Designing a minibinder against coiled-coil protein 85C-like

The target is coiled-coil domain-containing protein 85C-like, from the bony vertebrates (Euteleostomi), possibly just one domain of it. The site was mostly helical, running from a short helix and its neighboring loops down the side of a long helix.

Target sequence: MMEKGAQQPPPKGAEGPGEDVAKIPDEELLRWSKEELVRRLRRAETEKRGVIVEHGNLMREVNRRLQQHLNEIRGLKDVNQKLQEDNQELRDLCCFLDDDRQK

Starting binder, 86 residues with two main helices: SSRVSDRELVRAVRRVERLLRIIRRALERARRIIEELDAELREYARSPSPEVAARILENVRELLREWRLVRESYREIAEILRRALA

Predicted starting complex, target first:
């Protein structure tokens, strides 16, 4: 079907949707005008700003979720610990040894 | 501006496109890691175990590695664009 691979790209250097610039050989990229190359770089600048925003949003989401989980776990540990304080002698010894070996 | 040669512009386009792809893949992996962390933290809250804790720690380390990759890649893109676009 694509036997017409020799469809020598008309010099539309901006085969526009060049999302696959990595697949375009250097010799073909060199045929692009400077304006086309600069336009591609300006498009990449816009994309860079978009990924920065996306990254920042993701980091804030992660921090919010981790904090929420840590608060929940801390609360459950506090309740559990208060319930177990009656058997504290053995636990104090274990905690002491654990603190001494902290890892 | 015409201070940058055509070969330099081609190299800049190629490098920036590669770096953007690296970032997108890192963010995609990070999203999966965050979902795994969510599930693992819930499991740990219900039934703490050293095995779950180890998985959580490993995923945190992987996430930090992805953040470093994104940050390093972004800085390189910014520098390339600054030089190429004056």
């Amino acid at each position: 079907m694509m036997e017409k691979g020799a469809q020598q790209p008309p010099p539309k250097g901006a085969e526009g949707p060049g999302e696959d610039v990595a697949k375009i050989p250097d010799e073909e990229l060199l045929r692009w005008s400077k304006e086309e190359l600069v336009r591609r770089l300006r498009r990449a600048e816009t994309e860079k700003r978009g990924v920065i925003v996306e990254h920042g949003n993701l980091m804030r989401e992660v921090n919010r979720r981790l904090q929420q989980h840590l608060n929940e776990i801390r609360g459950l540990k506090d309740v559990n610990q208060k319930l177990q304080e009656d058997n504290q002698e053995l636990r104090d010894l274990c905690c002491f040894l654990d603190d001494d070996r902290q890892k | 501006s015409s201070r940058v040669s055509d070969r330099e512009l081609v190299r800049a386009v190629r490098r920036v496109e590669r770096l953007l792809r690296i970032i997108r893949r890192a963010l995609e992996r990070a999203r999966r890691i965050i979902e795994e962390l969510d599930a693992e933290l819930r499991e740990y809250a219900r039934s703490p175990s050293p095995e779950v804790a180890a998985r959580i720690l490993e995923n945190v380390r992987e996430l930090l590695r992805e953040w470093r990759l994104v940050r390093e890649s972004y800085r390189e893109i910014a520098e390339i664009l600054r030089r190429a676009l004056a």

All structures and changes in binding described here were computer predictions, with nothing measured. Each design was made from, and compared with, the best so far, called the working design.

1. L81Y replaced a leucine on the binder's second helix that lay against target L41, E45 and K48. The design was predicted to bind far more weakly. No reliable bound arrangement emerged, suggesting that tyrosine was too bulky or polar for this spot.

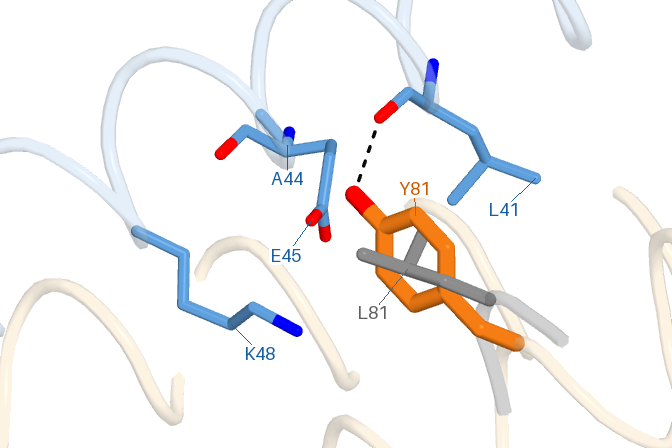
L81Y beside target L41, A44, E45 and K48, with the old side chain gray, the new one orange and target residues blue, as in every close-up. Throughout, dashed lines are the polar contacts of just the one model drawn; a bond that most other predictions lack is treated as absent in the text.

2. L9Y+R31N+L81W changed that leucine along with two first-helix residues: binder L9, which touched target K34 and L37, and binder R31, which met target L58 and formed a salt bridge with E54. The combination underperformed badly in silico. Its placement was uncertain, and although any of the substitutions could be responsible, another large ring at binder position 81 was a natural suspect.

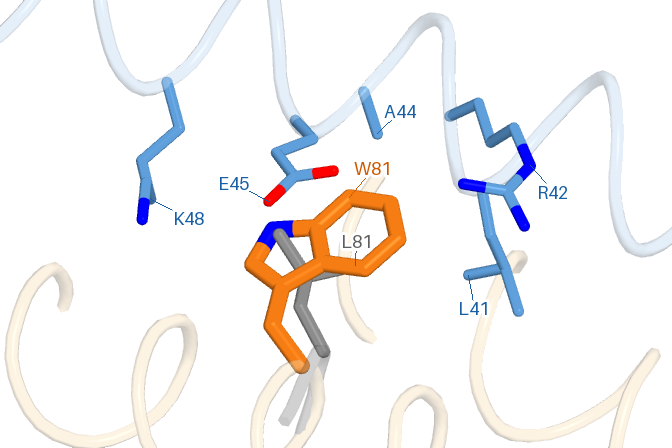
L81W laid onto the earlier design's pose, near target L41, R42, E45 and K48.

3. In S2Q+R24F+L63D, binder S2 had only grazed target K34, R24 had paired with target E47, and L63 had rested on target V62. Affinity was expected to drop sharply. The model could not place this binder with confidence. Removing a salt bridge and putting a charge beside a valine were both plausible costs.

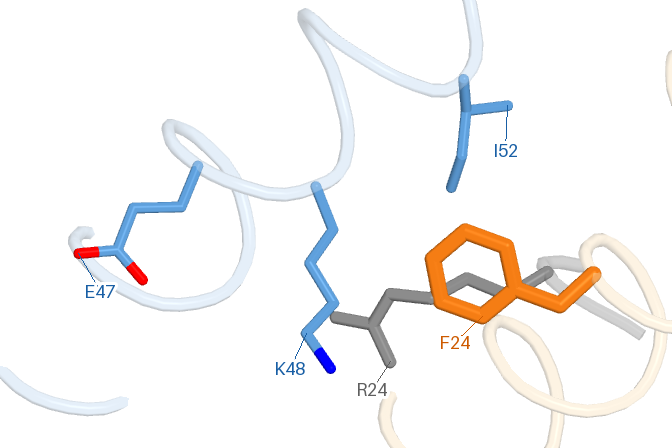
R24F with target E47, K48 and I52.

4. D6L+L9I+R42Q altered binder D6, salt-bridged to target K34; L9, against target K34 and L37; and R42, at the fringe of target H69. This design came out behind in the prediction. Without a dependable pose, the contacts offered no explanation.

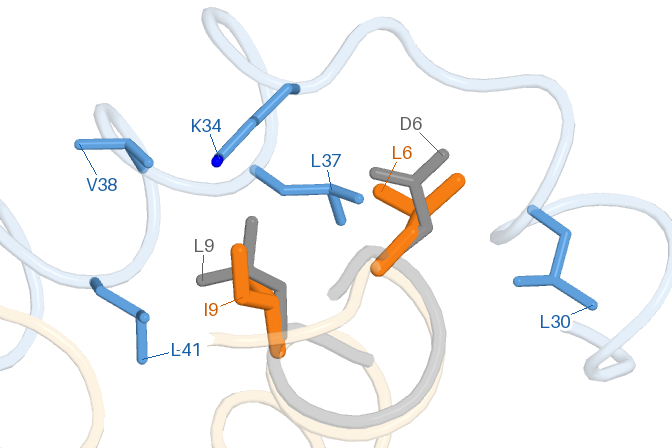
D6L and L9I near target L30, K34, L37, V38 and L41.

5. V10I+D38N+Y44W involved binder V10, nestled among target L29, L30 and L37; D38, with a salt bridge to target R65 and a hydrogen bond to H69; and Y44, against target I73. A weaker binder was expected. The isoleucine and tryptophan kept the old partners, but N38 only brushed target E61 and R65, and binder R14 lost its bond to the target's V21 backbone. Neutralizing the aspartate was the likeliest cause, though it was not tested alone.

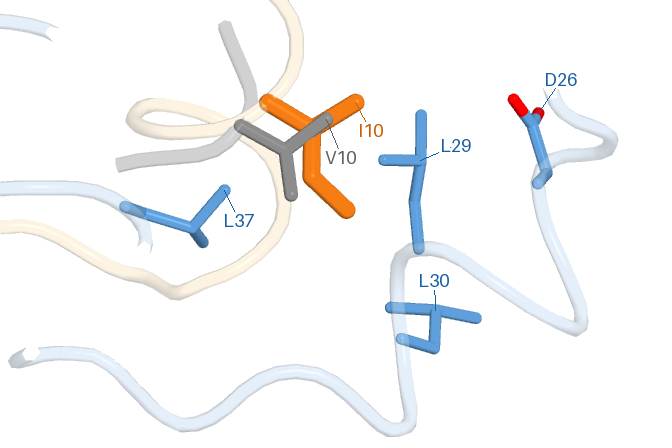
V10I among target D26, L29, L30 and L37.

6. L64D+Y74E put two acids on the second helix, where binder L64 had no lasting target contact and Y74 leaned on target K48 and I52. The pair was predicted to bind more tightly and became the working design. Binder E74 retained both neighbors and added a salt bridge to the lysine, while D64 stayed clear of the target and D6 lost its bridge to target K34. The new charge pairing may have helped, but the substitutions shared the credit.

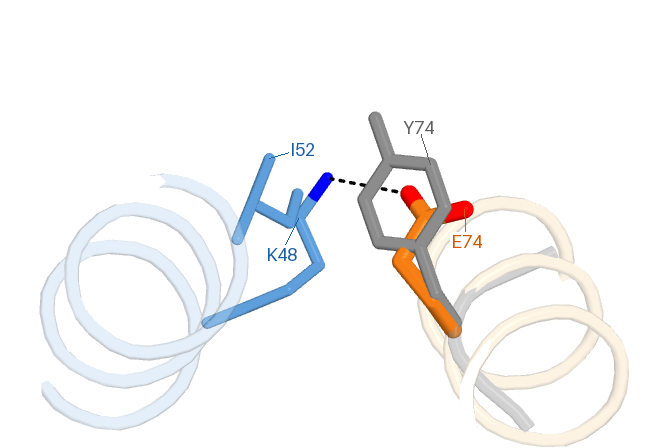
Y74E beside target K48 and I52.

7. W67F shrank the binder ring that sat on target H55, L58 and M59. Predicted binding was about the same, and the tryptophan stayed. Phenylalanine reached the same residues, so a single ring apparently sufficed for this patch.

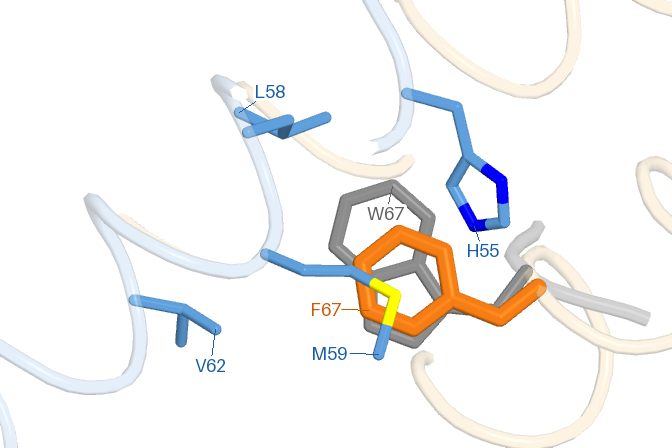
W67F against target H55, L58, M59 and V62.

8. L27Y swapped a binder leucine in the middle of the interface, packed against target E54, H55 and L58. The substitution was expected to reduce affinity greatly. No convincing complex was found, probably because the longer, rigid tyrosine could not fit where the helices met.

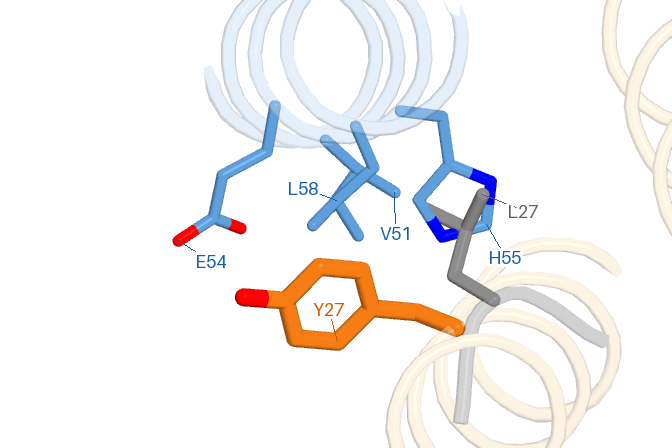
L27Y with target V51, E54, H55 and L58.

9. R14Y+R31K+R71Q replaced three binder arginines. R14 had hydrogen-bonded to the backbone of target V21, A22 and I24 and paired with D26; R31 had met target E54 and L58; R71 had skimmed target H55 and M59. The design underperformed in silico. Binder K31 preserved the salt bridge to E54 and Q71 lost touch, while Y14 lay on target V21, I24 and W32 and nearby packing shifted away from target L30. A ring seemed a poor exchange for the polar network of R14.

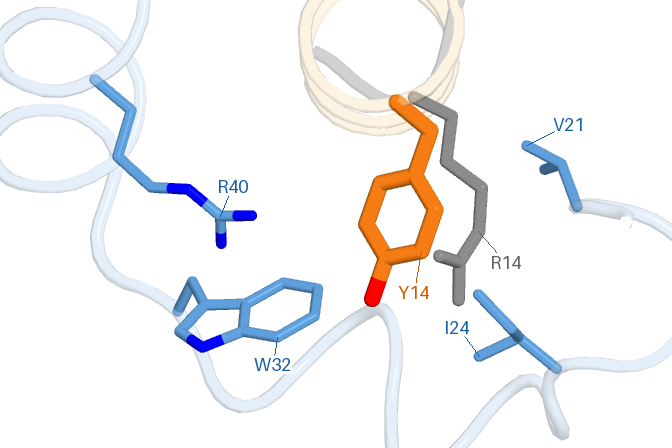
R14Y near target V21, I24, W32 and R40, with the old binder laid onto the new pose.

10. A45R lengthened a binder alanine that hardly reached target E72, I73 and L76. The prediction was essentially unchanged, so the alanine remained. The arginine packed on target I73 and bridged to E72, and binder D6 regained its bridge to target K34. Such pairs at the ends of an interface may be too exposed to water to add much.

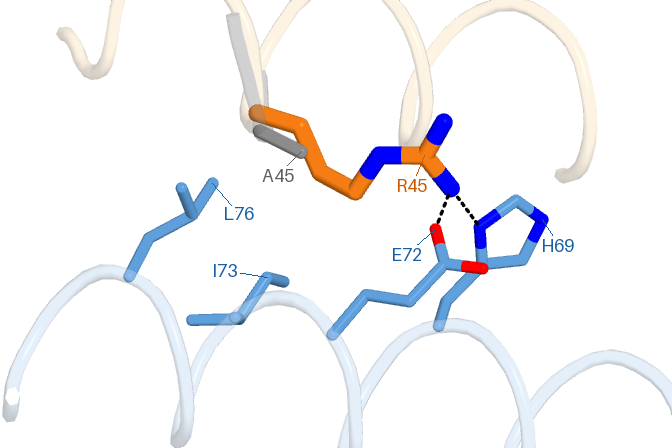
A45R near target H69, E72, I73 and L76.

11. D6N took the charge off a binder residue that by now only grazed target L30, K34 and L37. It came out ahead in the prediction and was carried forward. N6 hydrogen-bonded to the backbone of target W32 and packed on K34 and L37. Elsewhere, binder L85 gained target V38 and R14 lost its bond to target A22. An amide can donate a hydrogen bond to a backbone carbonyl, which aspartate cannot, and that likely explained the gain.

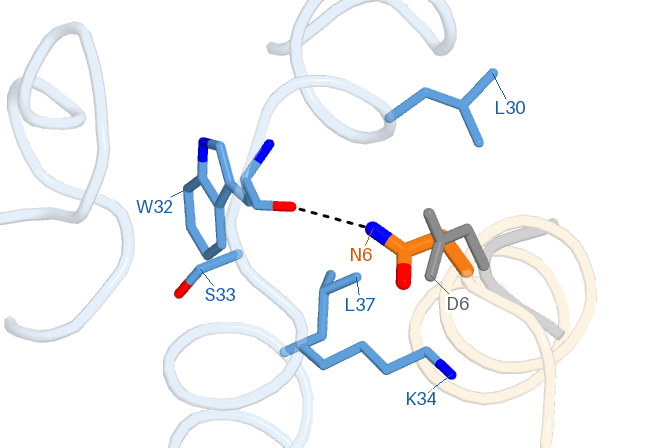
D6N beside target L30, W32, S33, K34 and L37.

12. A45R returned on the updated working design, where the binder alanine lightly touched target I73 and L76. Expected affinity held about level, and the substitution was dropped. The arginine again met target I73 and paired with E72, evidently to little effect.

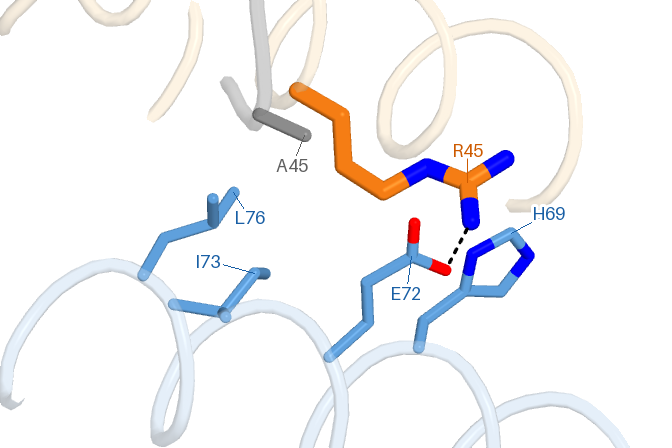
A45R in the N6 background, with target H69, E72, I73 and L76.

13. R14G+E35F+E74T removed three binder charges: R14, bonded to target D26 and the V21 and I24 backbone; E35, paired with target R65; and E74, now resting on target I52. Binding was predicted to be weaker. Neither G14 nor F35 held on to the target, while T74 touched target K48 and I52. The lost polar contacts probably mattered, though their separate costs were unknown.

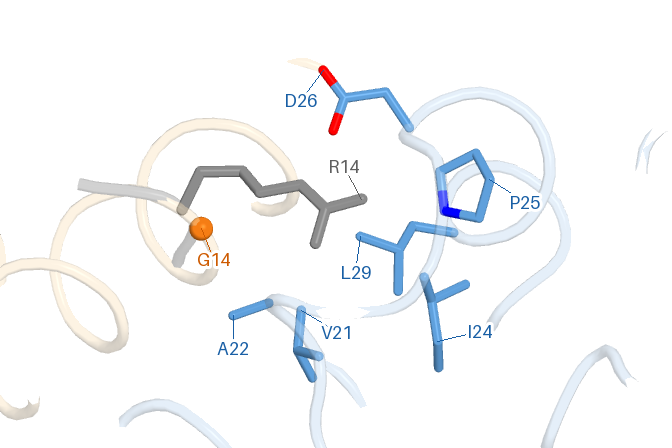
R14G near target V21, A22, I24, P25, D26 and L29.

14. L41T+E74F changed binder L41, which lay on target H69, and binder E74, on target I52. The result fell far behind in the prediction. Yet T41 still met H69, F74 spread across target K48, V51, I52 and H55, and binder A45 gained target E72. These contacts did not explain the drop, though threonine offers less hydrophobic surface than leucine and suits a helix less well.

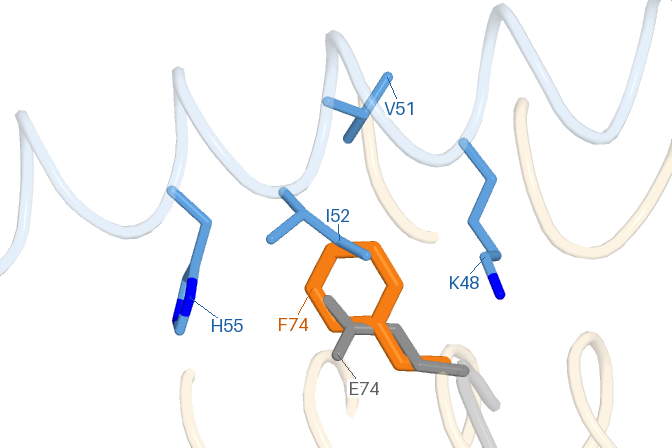
E74F against target K48, V51, I52 and H55.

15. Y44R+I77V substituted binder Y44, on target I73, and I77, on target K48. The design performed about equally in silico and was not kept. Binder V77 still reached the lysine, while R44 had no steady partner, implying that the tyrosine's contact was dispensable.

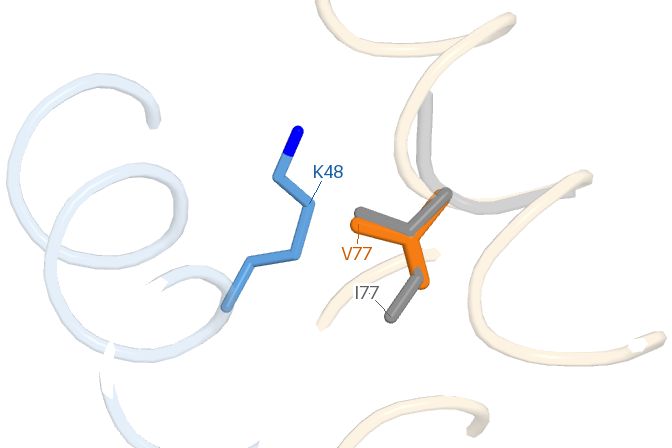
I77V beside target K48.

16. Y44M+W67H replaced that same binder tyrosine on target I73, plus the tryptophan on target H55, L58 and M59. No real change in affinity was expected, and the working design stood. Binder M44 lost contact. H67 gave up target L58 but kept M59 and hydrogen-bonded to H55, which binder R71 and E74 also engaged. Polar contacts may have made up for the lost packing.

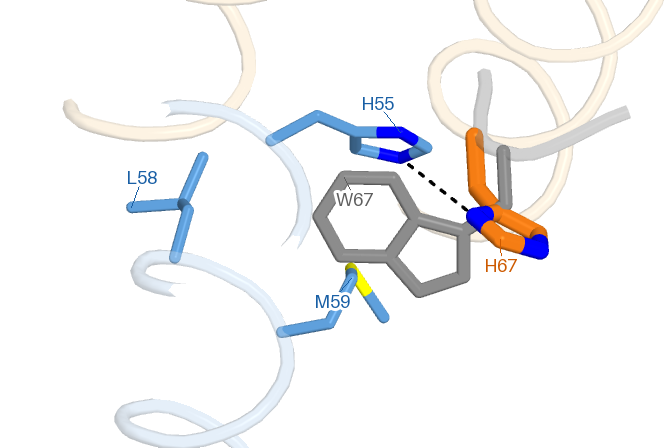
W67H with target H55, L58 and M59.

17. I34M+L41F+W67F changed three hydrophobic binder residues: I34, on target L58, V62 and R65; L41, on target H69; and W67, on target H55, L58 and M59. The combination was predicted to bind more tightly and became the working design. M34 shifted to target V62, R65 and L66, F41 covered target L66, H69, L70 and I73, and F67 added target V62. Binder E74 also hydrogen-bonded to target H55. Since W67F alone had been neutral earlier, fuller hydrophobic coverage by M34 and F41 was the likely reason, though neither was isolated.

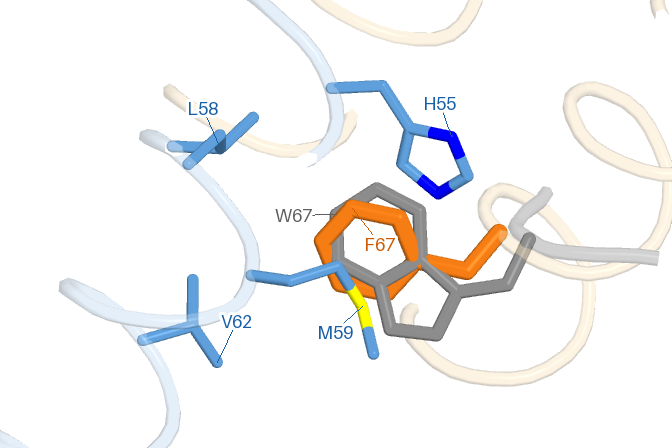
W67F in the combined design, against target H55, L58, M59 and V62.

That last design was the best overall. It carried D6N+I34M+L41F+L64D+W67F+Y74E and, with a confidently modelled interface, was predicted to bind far more tightly than the starting binder.

Final sequence: SSRVSNRELVRAVRRVERLLRIIRRALERARRIMEELDAEFREYARSPSPEVAARILENVRELDREFRLVRESEREIAEILRRALA

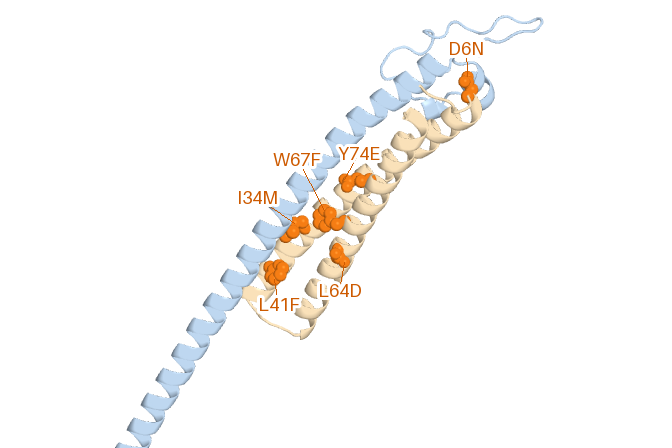
The final complex, with the target pale blue, the binder pale orange and side chains that differ from the start as orange spheres.

The predictions favored a long hydrophobic seam, with side chains sized to each stretch. Leucine suited binder positions 27 and 81, facing target H55 and L58 and target L41 and E45 respectively, and every aromatic replacement there fared badly. Farther along, target V62, L66, L70 and I73 accommodated methionine at binder position 34 and phenylalanine at 41. Position 67 tolerated several rings over target H55 and M59.

Among polar contacts, the clearest computed preference was asparagine at binder position 6, bonding to the target's W32 backbone. Designs with several substitutions gave less certain support for arginine at binder position 14, by target D26 and the adjacent backbone; arginine at 24, by target E47; aspartate at 38, by target R65 and H69; and glutamate at 74, near target K48 and H55. Binder positions 44 and 45 made little predicted difference. Overall, the predictions argued against crowding the snug leucine sites, stripping out these charged side chains, or assuming that an extra contact means a stronger binder.